Interviewer: What is the target, and where does the binder sit on it?

Designer: It is a BolA-like protein from Pseudomonadota. The site spans a helix, a strand and the loop between them, and an 87-residue minibinder lies across it. All structures and outcomes here are computed, so experiments could tell a different story.

Interviewer: The target sequence is: MSHTPTLERISQALEPIFPIELRFTDYTRPEAGRAPAAGSLYHLFVISRRFEGLPKIDRHRIVYEYLKPFIGHGIHNINMTLLAPSESRH

The starting binder is: GPLLPLPSEEEIEMMRSILRRALEEAERIKREHADHPLAEDIEVAALFLEIMGRHALNQFERGELTAEDFIEEINGFIEEVRRLAAQ

Predicted complex (target, then binder):
């Protein structure tokens, strides 16, 4: 029933791209004297061989398709970092 | 939500037209900036406008979003596309 995105749910949704690394965080950037807004900004970081050789736009299309249950339903603002293994030296 | 009256078909078509025009502008911006240093970021912002705009329209149609909030959201998304192009 809930469309609340959690790391567990996001991780399950992205299983088909076999993430080597996946981080999903609810960033709240409080300003002075202001309480954090619930679910106001998410950041997704994914390393996957699925992204190798793909331009940025195609990587986003893949992720949006798998995260369809959340986009527009519990995720209204999200920044994504989507890397192939060749682009990451961690 | 249950606190908002359902919009008329005329109101729905008005919001559809606003989204359609924003999507057309984003497409023009993408074509005009194919060689821009931020061309890929522009493409991503345009895709996000499309995805979020369609969701916002669905919310409006179900009485879950006011016309004013719908318009503000669409304007925010297309303004991000414009901002990237102006860099």
């Amino acid at each position: 029933m809930s469309h609340t995105p959690t790391l567990e749910r996001i991780s399950q949704a992205l299983e088909p791209i076999f993430p080597i690394e996946l981080r999903f965080t609810d960033y709240t950037r409080p300003e002075a004297g202001r309480a954090p807004a619930a679910g106001s900004l998410y950041h997704l970081f994914v390393i996957s061989r699925r992204f190798e050789g793909l331009p940025k736009i195609d990587r986003h299309r893949i992720v949006y398709e798998y995260l369809k249950p959340f986009i527009g339903h519990g995720i209204h603002n999200i920044n994504m970092t989507l890397l192939a293994p060749s682009e990451s030296r961690h | 939500g249950p606190l908002l009256p359902l919009p008329s078909e005329e109101e729905i078509e008005m919001m559809r037209s606003i989204l359609r025009r924003a999507l057309e502008e984003a497409e023009r911006i993408k074509r005009e900036h194919a060689d821009h240093p931020l061309a890929e970021d522009i493409e991503v912002a345009a895709l996000f406008l499309e995805i979020m705009g369609r969701h916002a329209l669905n919310q409006f149609e179900r009485g879950e979003l006011t016309a004013e909030d719908f318009i503000e959201e669409i304007n925010g998304f297309i303004e991000e596309v414009r901002r990237l192009a102006a860099q």

How do they meet?

Designer: Through the binder's second helix. Its Val44, Leu47 and Ile51 follow the target helix from Lys56 to Tyr64, while its Met52 and His55 reach the target loop.

Interviewer: Take lysine in place of binder Glu73, a third-helix residue with no lasting target contact. Any predicted binding penalty?

Designer: None; it's a bonus, and this becomes the parent sequence on which variants are built. Lys73 only grazes target Ala38 and His76, so the charge reversal may matter more than those contacts.

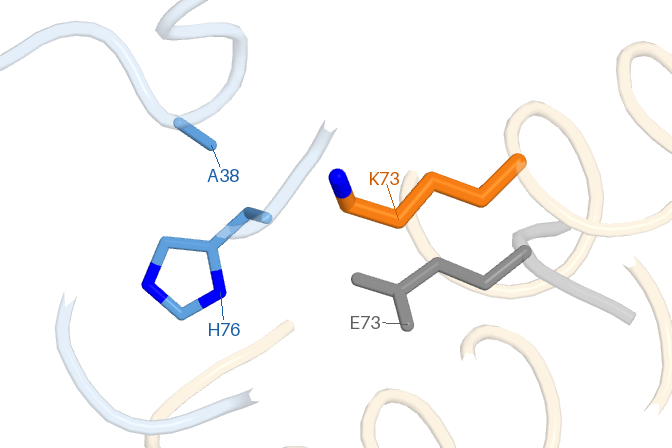
Lysine (orange) in place of binder Glu73 (gray), with target Ala38 and His76 (blue). Each close-up shows one of several predicted models, with close polar atoms joined by dashes; the description keeps to bonds found in a majority of the models.

Interviewer: Now glycine in place of both Lys73 and Leu47, the latter resting against target Ile57, Arg61 and Tyr64. Does this variant retain less predicted affinity than the parent sequence?

Designer: Yes, far less, and no reliable bound arrangement emerges. Losing leucine's hydrophobic surface is a likely cause, though either glycine could also loosen its helix.

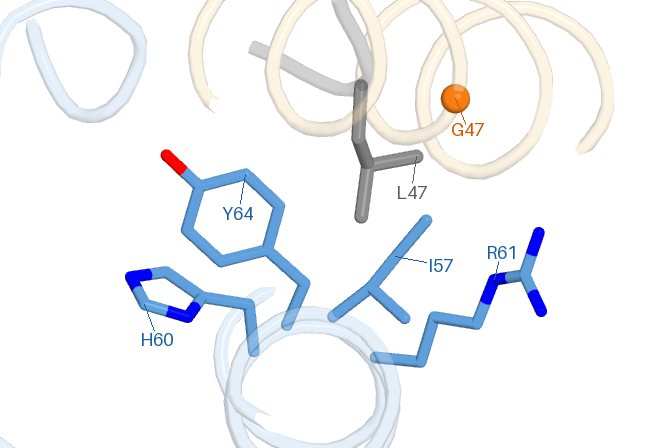
Glycine in place of binder Leu47, with target Ile57, His60, Arg61 and Tyr64.

Interviewer: Binder Asp41 forms a salt bridge with target Lys56, and binder Ile51 meets target Tyr64. Is predicted binding enhanced by tryptophan in place of Asp41 and valine in place of Ile51?

Designer: No, greatly diminished. Both keep their partners, but tryptophan cannot pair charges and valine is a carbon smaller. Either could explain the loss.

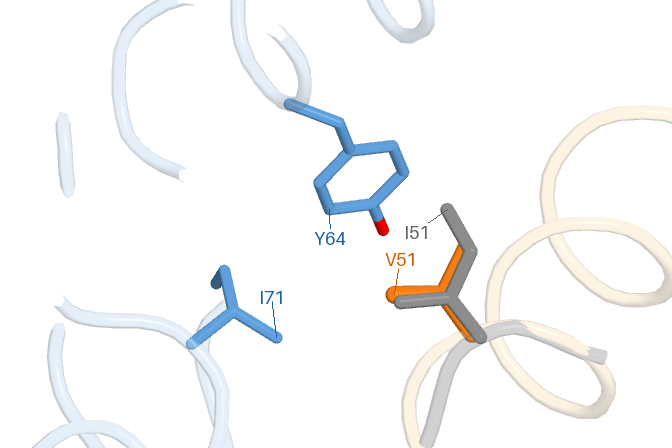
Valine in place of binder Ile51, with target Tyr64 and Ile71.

Interviewer: Consider phenylalanine in place of Met52, which contacts target Ile71 and His76, and leucine in place of Gln59, which brushes that histidine. Any modelled penalty?

Designer: None to speak of, and no bonus, so the parent sequence stays. Phe52 adds target Tyr64, Ile75 and Ile78 to its neighbours, while Leu59 has no lasting partner. Broader contact brings no net gain here.

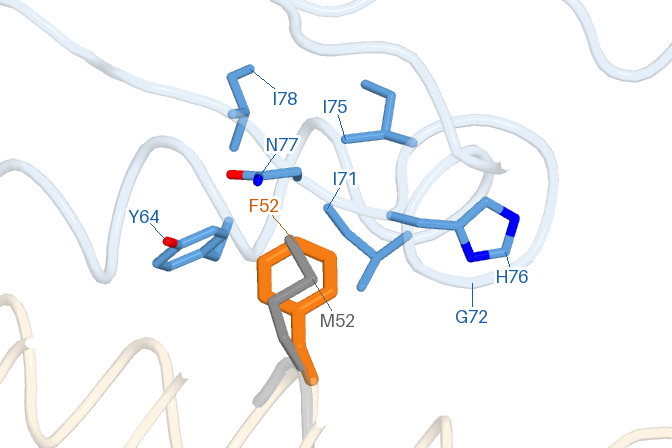
Phenylalanine in place of binder Met52, with target Tyr64, Ile71, Ile75, His76 and Ile78.

Interviewer: What about isoleucine in place of Glu43, glycine in place of Leu47 and valine in place of Ile51? The glutamate skims target Ile57, and the others share target Tyr64. Is less affinity expected?

Designer: Yes, far less, with no dependable placement on the target. Both variants carrying Gly47 fare this way, which suggests that position needs a side chain, although neither isolates it.

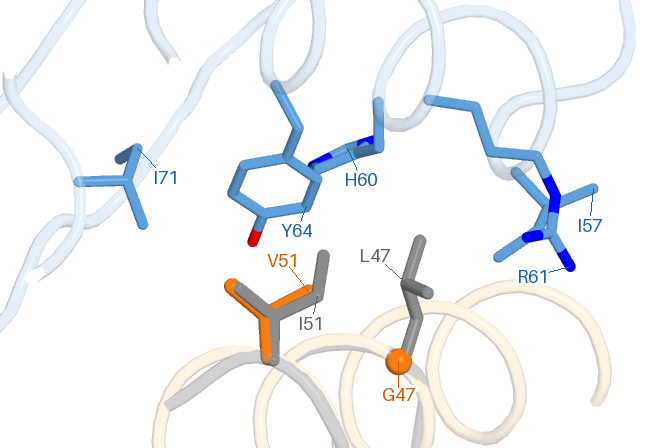
Glycine and valine in place of binder Leu47 and Ile51, laid onto the earlier pose, with target Ile57, Arg61 and Tyr64.

Interviewer: Next come histidine in place of Val44, asparagine in place of Leu47 and tryptophan in place of Phe48. The valine and leucine flank target Ile57, and the phenylalanine meets target Asn77 and Ile78. Is computed binding enhanced?

Designer: No, sharply diminished, and the binder's position is uncertain. Polar groups probably suit this hydrophobic patch poorly, and the larger rings may crowd it.

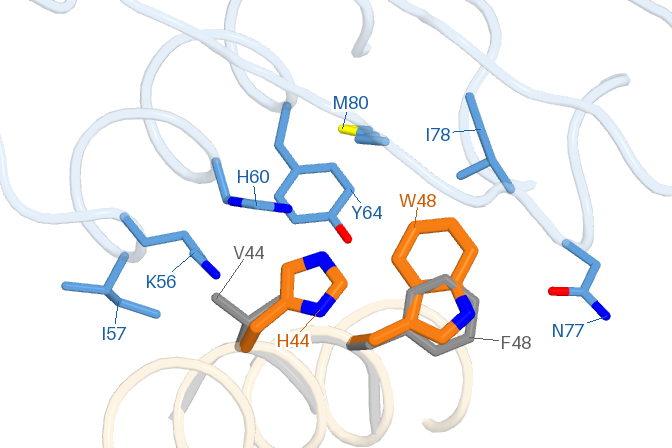
Histidine and tryptophan in place of binder Val44 and Phe48, laid onto the earlier pose, with target Lys56, His60, Asn77 and Ile78.

Interviewer: Binder Met52 touches target Ile71 and His76, and binder His55 touches target Ile71 and Gly72. Any predicted penalty from tryptophan in place of Met52 and aspartate in place of His55?

Designer: None; it's a large bonus, and both enter the parent sequence. Trp52 hydrogen-bonds to target Tyr64 and spreads over target Ile71 and Ile75 through Ile78. Asp55 hydrogen-bonds to target His76. The broad ring and the carboxylate, a good acceptor for histidine, may both contribute.

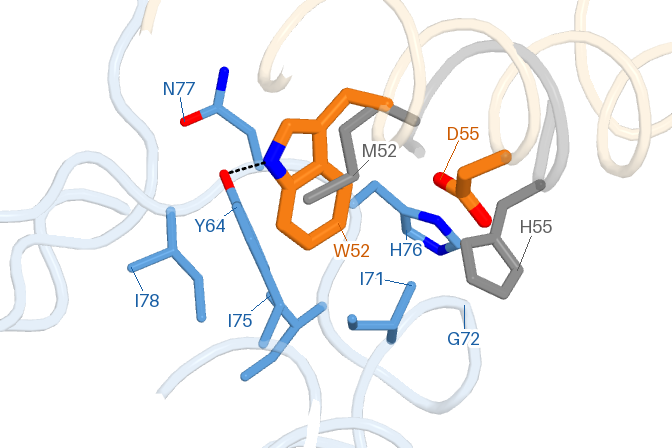
Tryptophan and aspartate in place of binder Met52 and His55, with target Tyr64, Ile71, His76 and Ile78.

Interviewer: Take serine in place of that Trp52, phenylalanine in place of Ile51 and histidine in place of Arg62. The isoleucine now meets target Tyr64 and Ile71, and the arginine grazes target Gly72. Does the variant retain less modelled affinity?

Designer: Yes, far less, and no convincing complex emerges. Serine presumably leaves the tryptophan's space empty, while Phe51 may be too bulky.

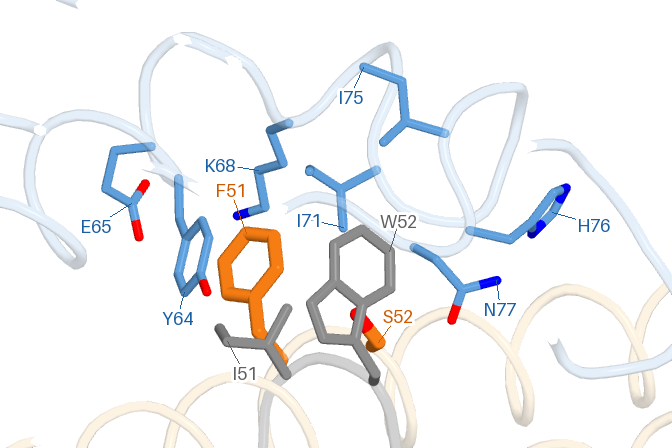
Serine and phenylalanine in place of binder Trp52 and Ile51, with target Tyr64, Ile71 and His76.

Interviewer: Then threonine in place of Ala22, valine in place of Ile51 and histidine in place of Asp55. The alanine, in the first helix, has no steady partner; the isoleucine meets target Tyr64 and Ile71, and the aspartate target His76. Is predicted binding enhanced?

Designer: No, diminished. Val51 no longer reaches target Ile71, and His55 lies against the loop without hydrogen-bonding to target His76. Binder Gln59 takes up such a bond, apparently without making up the difference.

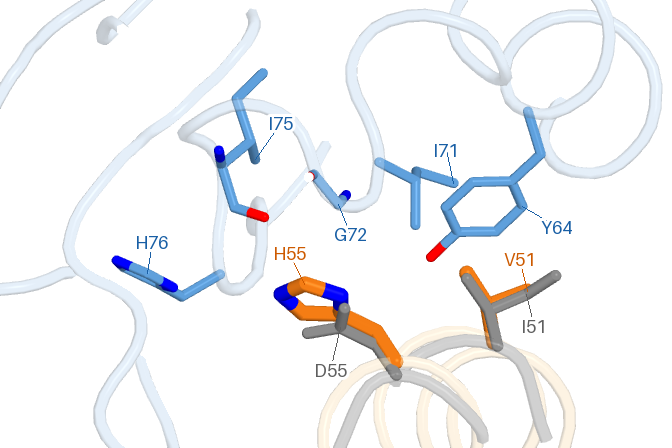
Histidine and valine in place of binder Asp55 and Ile51, with target Tyr64, Ile71, Gly72 and His76.

Interviewer: Binder Phe48 now rests on target Asn79, Trp52 bridges the target's helix, loop and strand, and Glu64 sits in a binder loop without steady contact. Any computed penalty from lysine in place of Phe48, methionine in place of Trp52 and phenylalanine in place of Glu64?

Designer: None; it's a bonus, and all three join the parent sequence. Lys48 hydrogen-bonds to target Asn77, Asn79 and the backbone of Ile78. Met52 covers less than tryptophan, and Phe64 just brushes target Ala37. Lysine's fit to the polar strand is a plausible reason, but no variant separates the three.

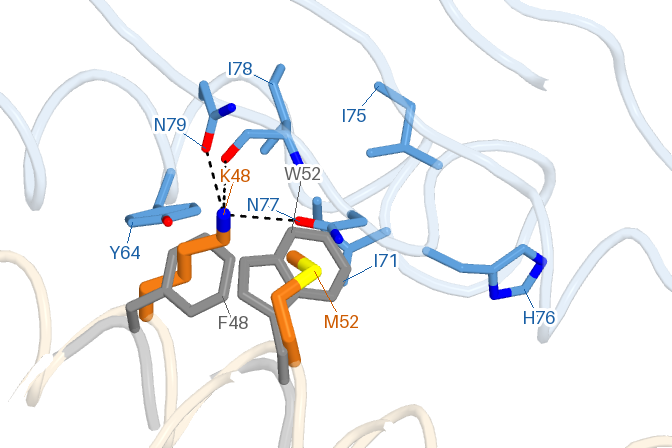
Methionine and lysine in place of binder Trp52 and Phe48, with target Tyr64, Asn77, Ile78 and Asn79.

Interviewer: Consider aspartate in place of Glu40, phenylalanine in place of Asp41 and lysine in place of Gln59. The glutamate meets target Pro55 and Lys56, Asp41 pairs with that lysine, and the glutamine contacts target Ala37 and His76. Is less predicted affinity retained?

Designer: Yes, far less, with no trustworthy bound position. Both variants that remove Asp41's charge fall steeply, which points to the salt bridge, though each carries other substitutions.

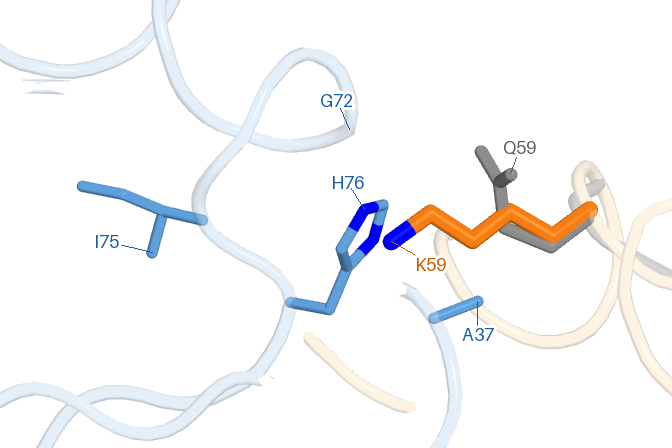
Lysine in place of binder Gln59, laid onto the earlier pose, with target Ala37 and His76.

Interviewer: Now valine in place of Ile51, aspartate in place of Met52 and serine in place of Arg83. The isoleucine touches target Tyr64, the methionine target Ile71, His76 and Asn77, and the arginine nothing steadily. Is modelled binding enhanced?

Designer: No, diminished. Val51 keeps its partner and Ser83 has none. Asp52 trades methionine's packing for a hydrogen bond to the backbone of target Ile78, probably too little to repay shielding a charge from water.

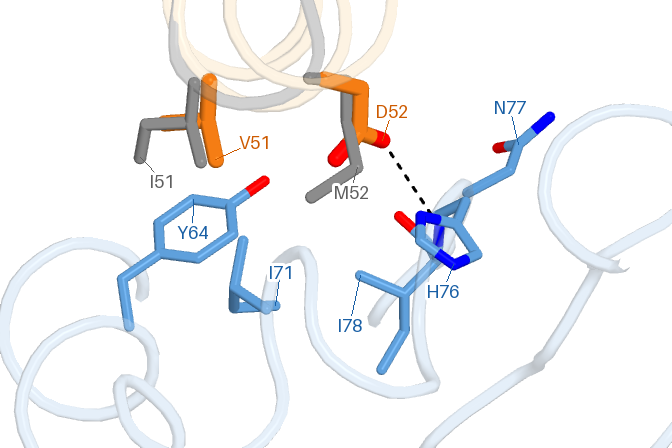
Aspartate and valine in place of binder Met52 and Ile51, with target Tyr64, Ile71 and Ile78.

Interviewer: Binder Leu47 lies against target Ile57, His60, Arg61 and Tyr64. Any expected penalty from isoleucine in place of Leu47?

Designer: Essentially none, and no bonus either, so leucine stays. Ile47 keeps only target Ile57 and Arg61, yet a hydrophobic side chain of the same size seems sufficient.

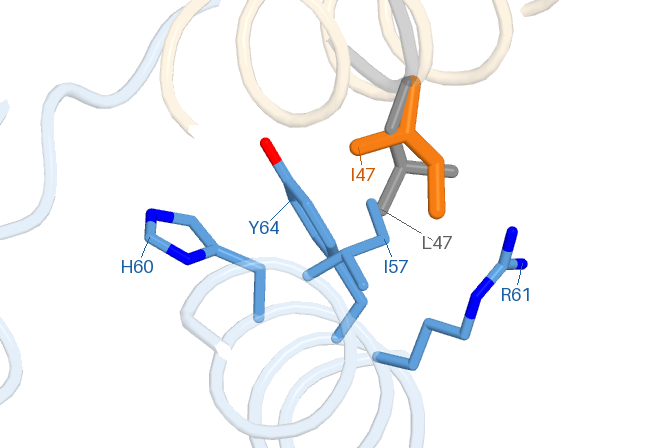
Isoleucine in place of binder Leu47, with target Ile57, His60, Arg61 and Tyr64.

Interviewer: With threonine in place of Gln59, which leans on target Ala37 and His76, does the variant retain less computed affinity?

Designer: No, about the same, and glutamine stays. Thr59 only skims those residues. Contacts appear elsewhere, including a salt bridge from binder Asp69 to target Arg34, and may compensate.

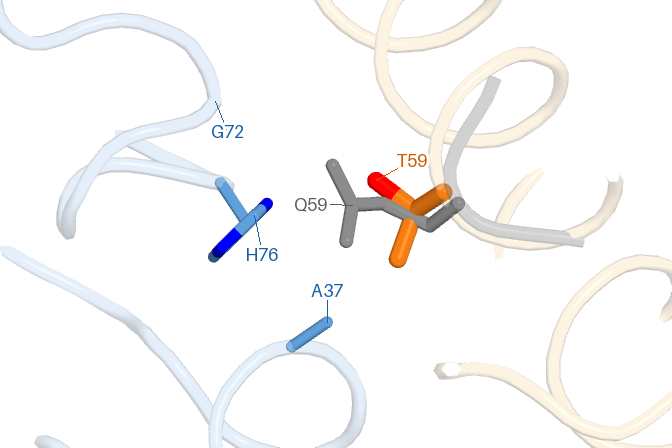
Threonine in place of binder Gln59, with target Ala37, Gly72 and His76.

Interviewer: Binder Glu79, in the third helix, has no consistent target contact. Is predicted binding enhanced by arginine in place of Glu79?

Designer: No, essentially unaltered, and the substitution is not kept. Arg79 finds no partner either, so this charge is probably too distant to matter.

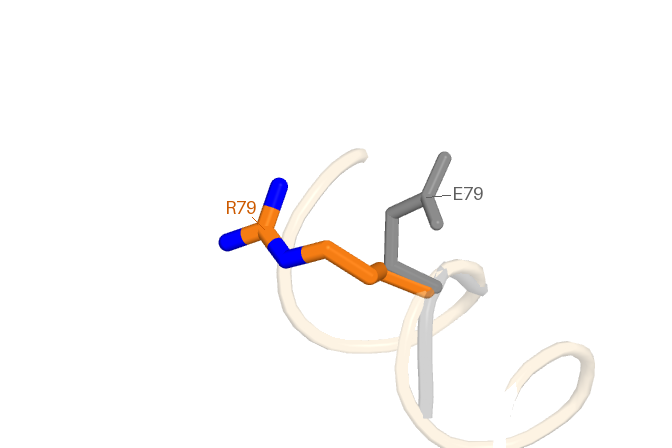
Arginine in place of binder Glu79, with no target residue close enough to draw.

Interviewer: On the same helix, binder Phe77 rests against target Asn77. Any modelled penalty from serine in place of Phe77?

Designer: No real penalty or bonus, so the parent sequence stands. That contact disappears, as does a hydrogen bond from binder Lys73 to the backbone of target Ala37. Both appear dispensable.

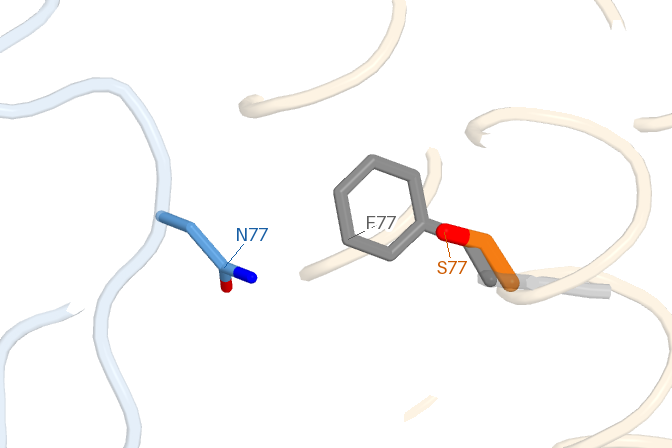
Serine in place of binder Phe77, with target Asn77.

Interviewer: Take alanine in place of Val44, which meets target Lys56, Ile57 and His60, and phenylalanine in place of Leu47, which meets target Ile57, His60, Arg61 and Tyr64. Is less predicted affinity retained?

Designer: Yes, far less. Ala44 loses target Ile57, Phe47 loses target His60, and binder Gln59 and Leu65 come away from target Ala37. Shrinking one side chain while enlarging its neighbour may tilt the binder.

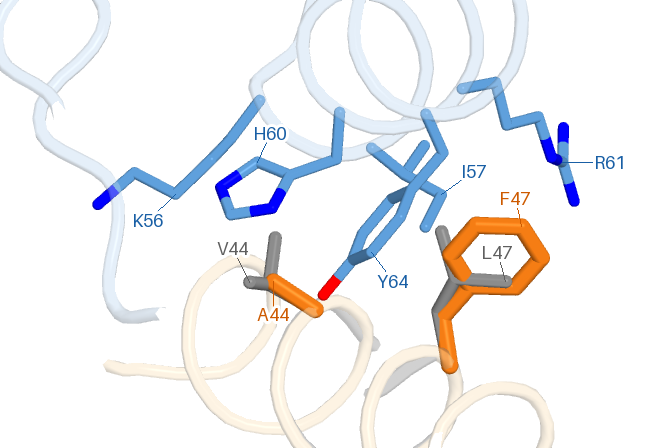
Phenylalanine and alanine in place of binder Leu47 and Val44, with target Lys56, Ile57, His60, Arg61 and Tyr64.

Interviewer: Which design ranks best overall?

Designer: The one carrying Lys48, Asp55, Phe64 and Lys73. It is predicted to bind far better than the start, with a confidently modelled interface.

Its sequence is: GPLLPLPSEEEIEMMRSILRRALEEAERIKREHADHPLAEDIEVAALKLEIMGRDALNQFERGFLTAEDFIEKINGFIEEVRRLAAQ

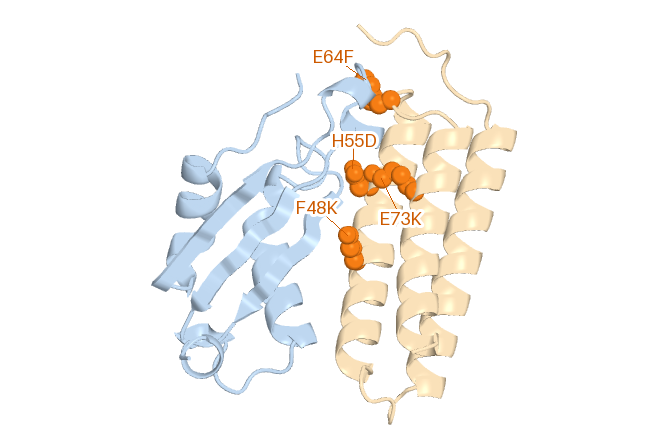
The whole final complex, with the target pale blue, the binder pale orange and the side chains that differ from the start as orange spheres.

Interviewer: So what does this target want from a binder?

Designer: The predictions favor a helix with medium-sized aliphatic side chains at binder positions 44, 47 and 51, covering target Ile57, His60, Arg61 and Tyr64. Leucine or isoleucine serves at 47. Binder position 52 suits a large hydrophobic residue against the target loop, with methionine, phenylalanine and tryptophan all accommodated.

Around that core, they favor matched polar partners: binder Asp41 for target Lys56, binder Lys48 for the target strand from Asn77 to Asn79, and binder Asp55 for target His76. Lysine is preferred to glutamate at binder position 73, while binder positions 59, 77 and 79 tolerate some change.

The warnings come from combined substitutions, so each is tentative. In the binder, avoid an aromatic ring in place of Asp41, alanine or histidine at 44, glycine, asparagine or phenylalanine at 47, resizing Ile51, and small polar residues at 52.